The target is the flagellar biosynthesis regulator FlhF from Phyllobacteriaceae.

Target sequence: MLNFAYLDALEDDQSSARDSERQIYQKALDLINEAECGEASIGARSEAIHFNIRMWSFFMEDLARPDNACAAEFKAGFISVGIFVLKRLQAMRNDPKLDFTAVKEINETILAGLGRENENLS

Starting nanobody binder, numbered sequentially: QVQLVETGGGLVQPGGSLKLSCAASGSTSGILEMGWYRQAPGKQRELVATMTIVGETRSEDSVKGRFTISRDNAKNTVYLQMNSLKPEDTAVYYCNALAVDGRLVDYWGQGTQVTVSS

Here is the predicted structure of the unmutated complex.
Amino acid sequence: MLNFAYLDALEDDQSSARDSERQIYQKALDLINEAECGEASIGARSEAIHFNIRMWSFFMEDLARPDNACAAEFKAGFISVGIFVLKRLQAMRNDPKLDFTAVKEINETILAGLGRENENLS
Amino acid sequence: QVQLVETGGGLVQPGGSLKLSCAASGSTSGILEMGWYRQAPGKQRELVATMTIVGETRSEDSVKGRFTISRDNAKNTVYLQMNSLKPEDTAVYYCNALAVDGRLVDYWGQGTQVTVSS
């Protein structure tokens, strides 16, 4: 199941890539919200951590490709954010006191930037 | 679209201090990181200091201990406190915002001149 979302993201064309990115970030947030629910199932935290690690690892690997057309300056900035997120998620595996607050804020910020309301100002 | 306005540049003697400010306006909800780059005449633009929306910072080694980046509570304004200024800090300082605005984009301010000389 989880492997199919990753493979689908690799095959999307450019016109559907934004829809796929929004869906992936929304899924990442849904899993976090389910893990933070007071009635969260056993394993919900681990599932949220694992999905967010896979999602961010995929985006970081894609940005690191030499043939990626993005400008070097903003690649470095986004890579810095991604490194922080991955380090936080890895630490959360070993320390149940660490929460999703920072990862959630970053994911929510990205999802908000992908929303339609920003496009109406253009 | 994000607009960035820098203030606080100027002329200062070696050993002096300046505080730069950069205010972001427009579609700021997608901003992931803000900060400062600088460009001296004949040189490439280089990182000075940046801060992510979660407070993680990056800075160039030559400014560590002398320059401090901070931000306001709304996260739309970043400051660069520059202490112990040296002539080699002379440059145009540019505010930068890394944001998602439909896609991943950089926004740049017009720059503010910092000149450190006797």

All structures here are computed rather than measured, so read every effect on binding as a prediction.

## Mutant 1

Binder I53 rests against target E105, I106 and T109, binder V100 against target I110, G113 and L114, and binder D106 against target F74. Say we introduce I53L, V100I and D106K: gain, loss or no real change in predicted binding?

Result: No real change, so the starting design remains the baseline. Binder K106 hydrogen-bonds to the target's E73 backbone, but losses elsewhere, including binder R58's bond to target S80, may offset this.

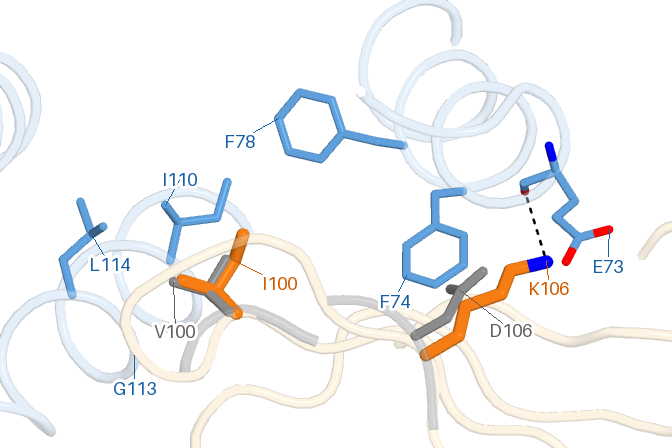
V100I and D106K near target E73, F74, I110 and L114, with old side chains gray, new ones orange and target residues blue. Throughout, dashed lines are the polar contacts of just the one model drawn; the text goes by what most predictions agree on, which may be fewer bonds.

## Mutant 2

Binder E33 grazes target G77 and S80, while binder R58 hydrogen-bonds to that serine. Will E33N with R58L let the binder engage more strongly?

Result: Yes, predicted binding is stronger, and this becomes the baseline. Both new side chains make only light contact around target S80. Removing charges beside this uncharged stretch of helix may help, though neither substitution is tested alone.

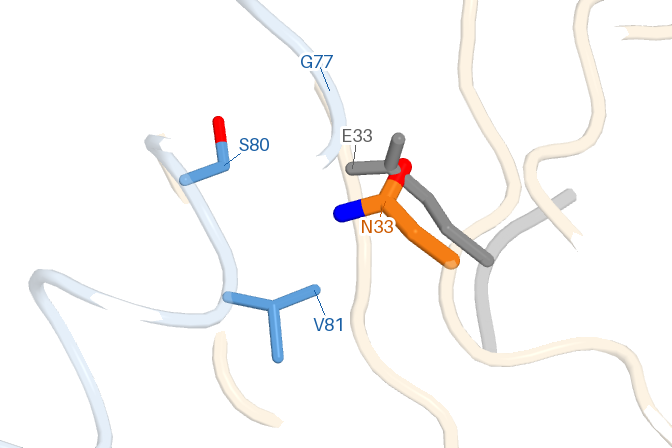
E33N beside target G77, S80 and V81.

## Mutant 3

Binder V105, in CDR3, just brushes target F74. What does V105E do to affinity?

Result: It lowers predicted affinity sharply, and the baseline stays. The complex cannot be modelled reliably, so the new contacts are unknown. A charge here might disturb the loop or suit the nearby aromatic ring poorly.

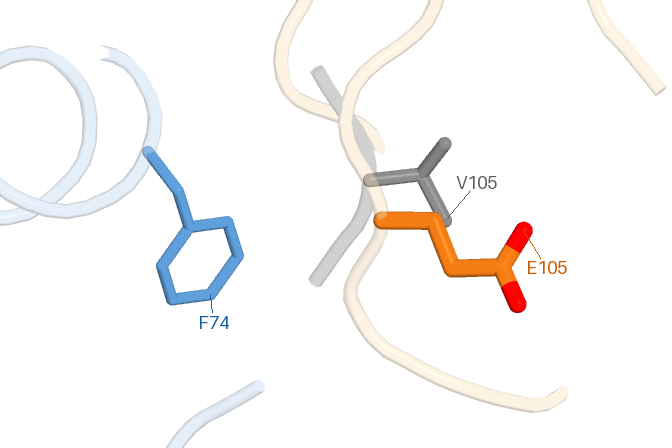
V105E with target F74.

## Mutant 4

Binder V100 nestles against target I110, G113 and L114. Would skipping V100I on its own mean missing a better binder?

Result: No, predicted binding declines steeply, so valine stays. Isoleucine touches the same residues, leaving the loss unexplained. Mutant 1 tolerates it, which suggests its cost depends on the surrounding sequence.

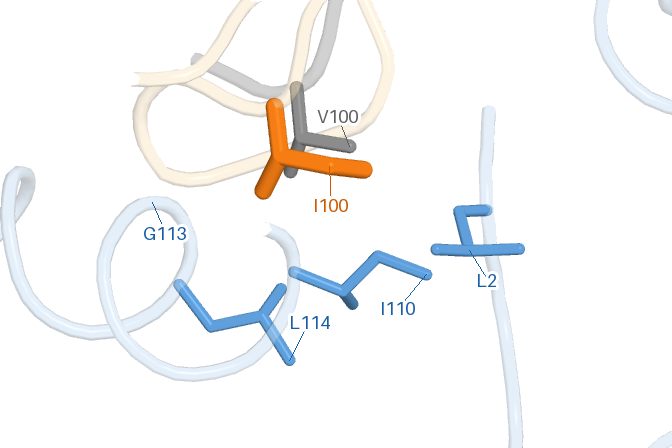
V100I among target L2, I110, G113 and L114.

## Mutant 5

Target R116 takes a hydrogen bond from binder S29 and forms a salt bridge with binder D101. Binder D106 lies against target F74 and bonds to its backbone. Does the S29E, D101N, D106Q mutant gain or lose affinity?

Result: It gains predicted affinity and becomes the baseline. Binder N101 hydrogen-bonds to target R116 and E119, and the binder's Q1 backbone also reaches that glutamate. Binder E29 makes only light contact, while Q106 stays against target F74. The wider polar network may explain the gain, but the substitutions cannot be separated.

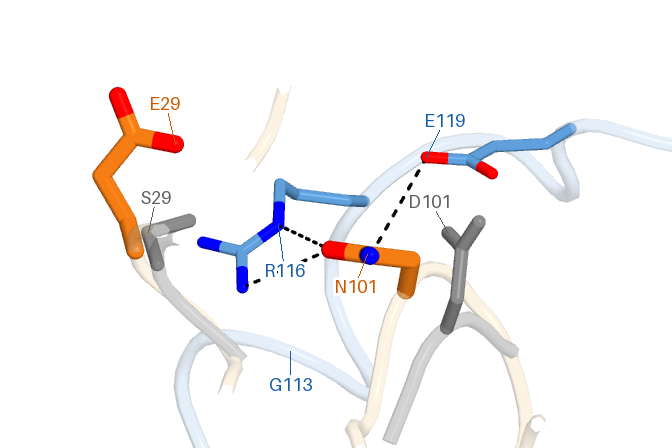
D101N and S29E near target G113, R116 and E119.

## Mutant 6

Binder G102, in CDR3, shares a backbone hydrogen bond with target G113. Does G102K compromise recognition?

Result: Yes, predicted recognition suffers, and glycine stays. Lysine keeps that bond and presses against target R18 and E117, but binder N101 loses its bond to target R116 and binder I53 loses packing. The added bulk may shift how the binder sits.

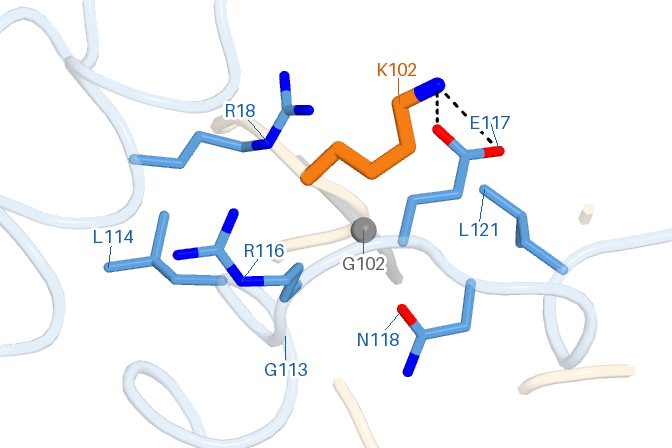
G102K near target R18, G113, R116 and E117.

## Mutant 7

Binder T52, in CDR2, touches target V81. Say we make T52L: gain, loss or no real change?

Result: A predicted gain, giving a new baseline. Leucine reaches target F84 as well as V81. Covering this hydrophobic pair probably outweighs the loss of some binder I53 packing and of binder N33's bond to target S80.

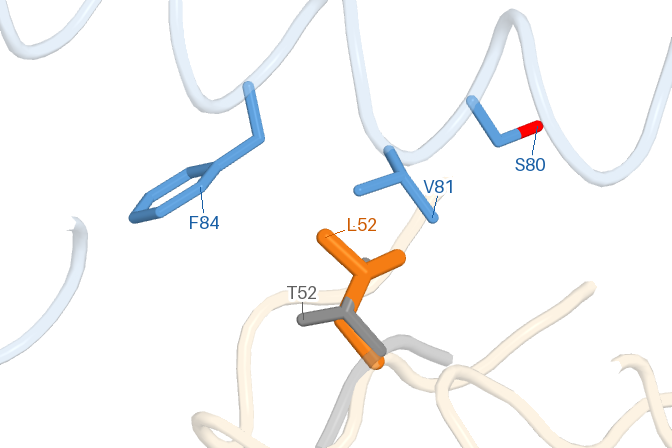
T52L beside target S80, V81 and F84.

## Mutant 8

Binder E29 skims target T109 and R116, binder I53 skims target E105, I106 and T109, and binder R103 sits near the similarly charged target R18. Will E29T, I53F and R103F strengthen engagement?

Result: No, modelled binding weakens, and the baseline holds. Binder F53 packs more closely and the charge repulsion disappears, but T29 and F103 make little contact, and binder V54 loses target E105. The contacts identify no clear cause.

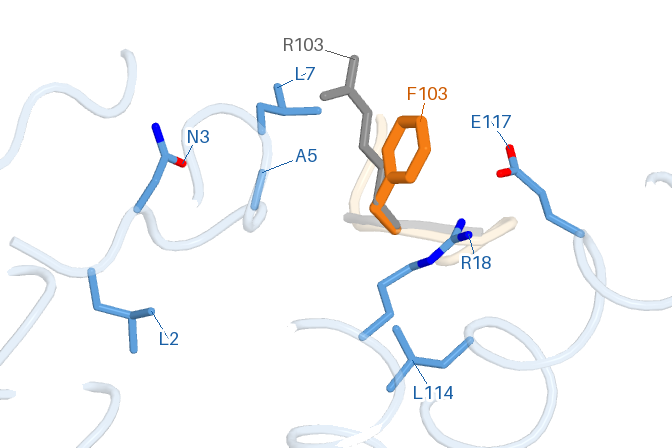
R103F near target A5, R18 and L114.

## Mutant 9

Binder I53 lightly touches target E105, I106 and T109, while the backbone of binder G102 bonds to target R18 and G113. What do I53T and G102S do to affinity?

Result: Predicted affinity holds steady, and neither is kept. Binder T53 grazes target E105, and binder S102 retains the bond to target G113 but not R18. Serine may be small enough to fit.

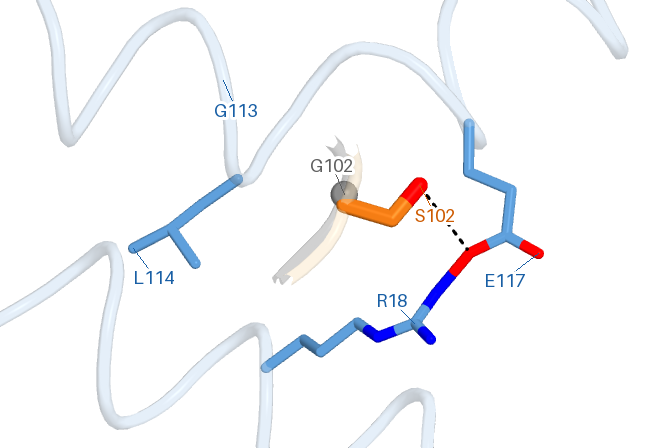
G102S near target R18, G113, L114 and E117.

## Mutant 10

Binder L98 lies across target F74, G77 and F78. Would dropping L98M mean missing a better binder?

Result: No, it is predicted to bind about the same, so leucine stays. Methionine covers the same residues, suggesting that either hydrophobic side chain suits this aromatic patch.

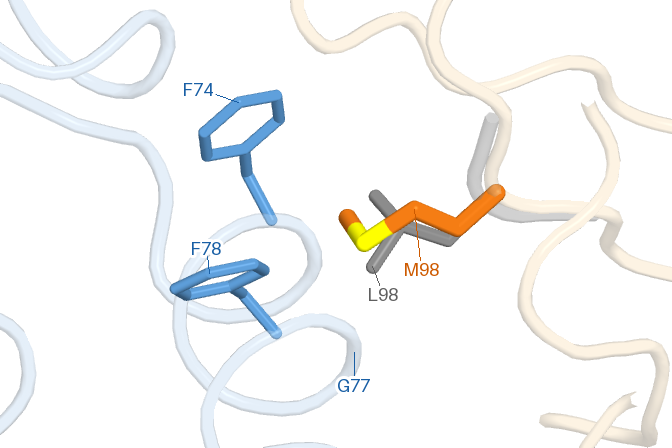
L98M against target F74, G77 and F78.

## Mutant 11

Binder G102 bonds through its backbone to target R18 and G113, and binder Q106 leans on target F74. Does the G102Y, Q106Y mutant gain or lose affinity?

Result: It loses predicted affinity and is set aside. Binder Y102 adds packing against target R18 and N118, and binder Y106 bonds to the target backbone around F74. However, binder R45 and L98 lose target E73 and F74 respectively, so the rings may displace useful contacts.

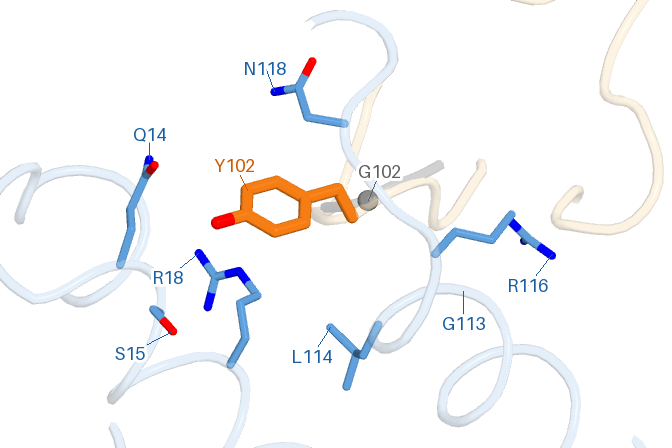
G102Y near target R18, G113 and N118.

## Mutant 12

Binder L104 sits against target F74 and F78, close to binder G102 and its bonds to target R18 and G113. Does G102W with L104S compromise recognition?

Result: Yes, predicted recognition is severely compromised, and the baseline stands. Binder W102 meets target Q14 and R18 but loses the backbone bonds, while binder S104 makes no lasting contact. Lost loop anchoring, uncovered aromatic rings or both could be responsible.

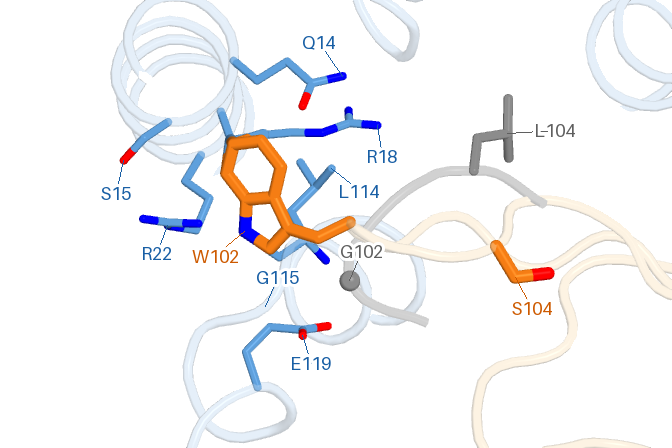
G102W and L104S with target Q14, R18 and L114.

## Mutant 13

Binder E56 contacts target F84, and binder R103 lies near target R18. Suppose we introduce E56D and R103G: gain, loss or no real change?

Result: No real change is predicted, and neither is kept. Aspartate still reaches target F84, and glycine removes a pairing of positive charges that perhaps costs little.

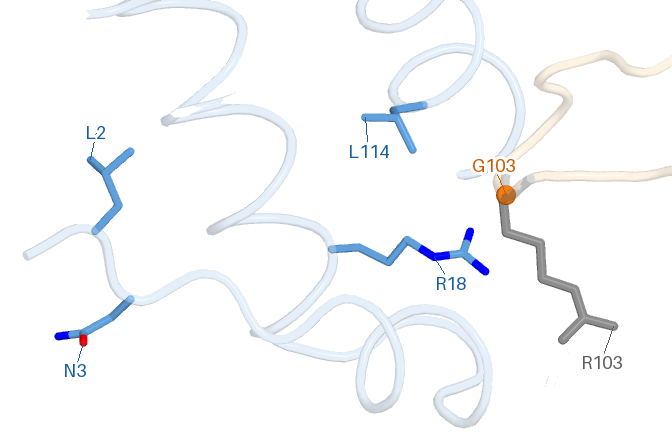
R103G near target L2, N3, R18 and L114.

## Mutant 14

Binder E29 grazes target T109 and R116, while binder V54 fits among target F84, A102, E105 and I106. Will E29W and V54Y tighten binding?

Result: No, predicted binding is far weaker, and the baseline stays. Binder W29 gains packing against target A112, G113 and R116, but binder Y54 rests only on target T101 and A102. Tyrosine may be too large for valine's niche, although tryptophan could also contribute.

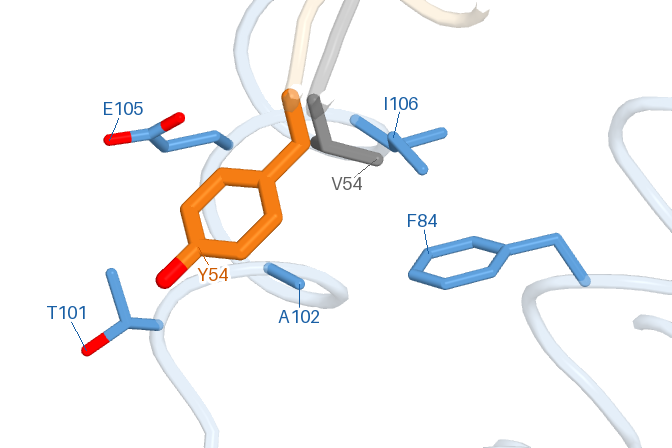
V54Y near target F84, T101, A102, E105 and I106.

## Mutant 15

Binder R103 neighbours target R18, and binder Q106 touches target F74. What do R103G and Q106S do to affinity?

Result: Nothing meaningful in the prediction, so the baseline is unchanged. Serine still meets target F74. Binder Y37 and R45 lose target E73, while binder L32 gains target F78, possibly in compensation.

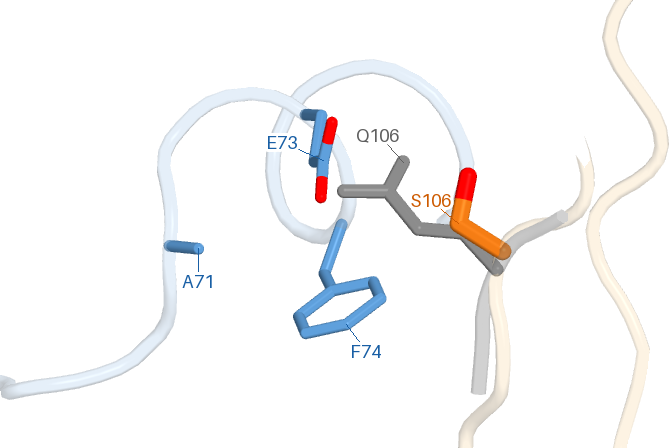
Q106S beside target A71, E73 and F74.

## Mutant 16

In CDR1, binder G30 brushes target T109 and R116, and binder N33 bonds to the target's G77 backbone. Would leaving out G30E with N33D mean missing a better binder?

Result: No, predicted binding falls greatly, and both are discarded. Binder E30 forms a salt bridge with target R116, but binder D33 loses the backbone bond. Restoring negative charge at position 33 or sacrificing glycine's flexibility may outweigh the new bridge.

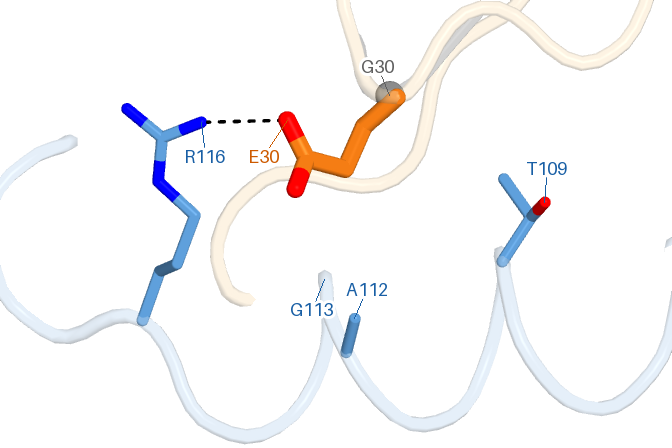
G30E near target T109, A112, G113 and R116.

## Mutant 17

Binder T50 makes only glancing contact with target S80. Does the T50S mutant gain or lose affinity?

Result: Neither; predicted affinity is about the same, and threonine stays. Serine has no consistent target contact, suggesting a peripheral position.

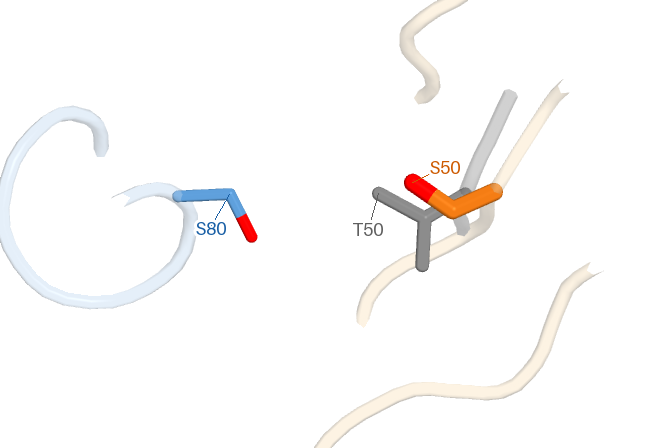
T50S with target S80.

## Mutant 18

Binder E56 touches target F84. Binder V100 sits against target I110, G113 and L114, its backbone bonded to target R116. Does E56K with V100T compromise recognition?

Result: Yes, predicted recognition is much poorer, and neither is kept. Both positions retain their partners, so contacts alone do not explain it. A hydroxyl in a hydrophobic patch is one plausible cause, and the charge reversal is another.

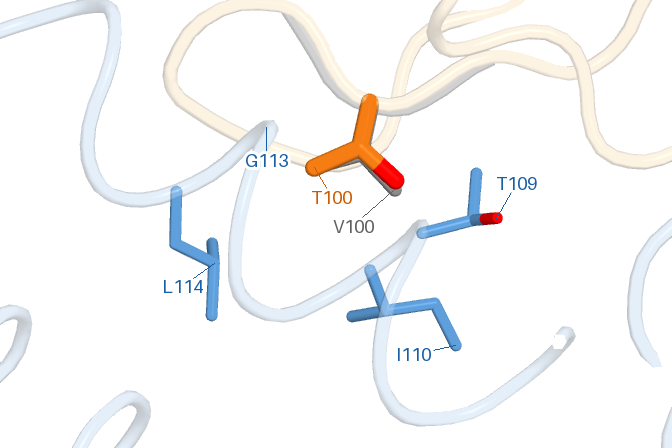
V100T among target T109, I110, G113 and L114.

## What the predictions favor

The best design is mutant 7, which carries S29E, E33N, T52L, R58L, D101N and D106Q. It is predicted to bind far better than the start, with a confidently modelled interface.

Final sequence: QVQLVETGGGLVQPGGSLKLSCAASGSTEGILNMGWYRQAPGKQRELVATMLIVGETLSEDSVKGRFTISRDNAKNTVYLQMNSLKPEDTAVYYCNALAVNGRLVQYWGQGTQVTVSS

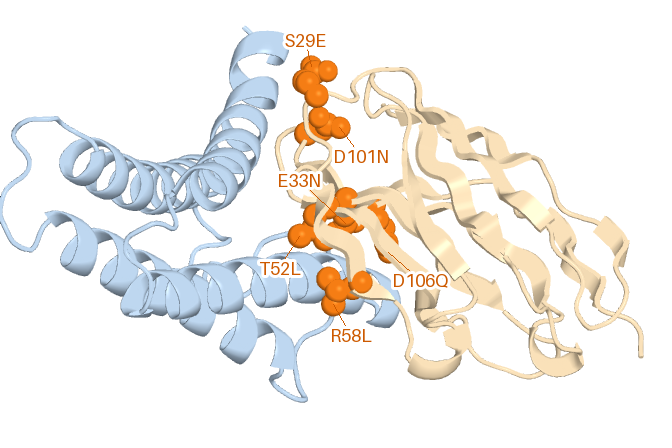
The final complex, with the target pale blue, the binder pale orange and the substituted side chains as orange spheres.

The predictions favor aliphatic side chains fitted to the target's hydrophobic helix faces. Binder L52 covers target V81 and F84, the only gain traced to a single substitution. Binder V54 fits between target F84 and I106, binder L98 and L104 cover target F74 and F78, and binder V100 meets target I110 and L114. Methionine also serves at position 98.

Around this core, they favor neutral hydrogen-bonding groups: binder N33 at target G77 and binder N101 at target R116, though each arrives with other substitutions. Binder position 102 does best small, with its backbone bonded to target G113. Binder positions 50, 53, 103 and 106 tolerate some variation.

In the binder, they disfavor glutamate at 105, bulky residues at 102 and isoleucine at 100 as a lone change. Combined substitutions also warn, less conclusively, against a large ring at 54, polar residues at 100 or 104, and an acid at 33. Extra contacts alone do not ensure better predicted binding.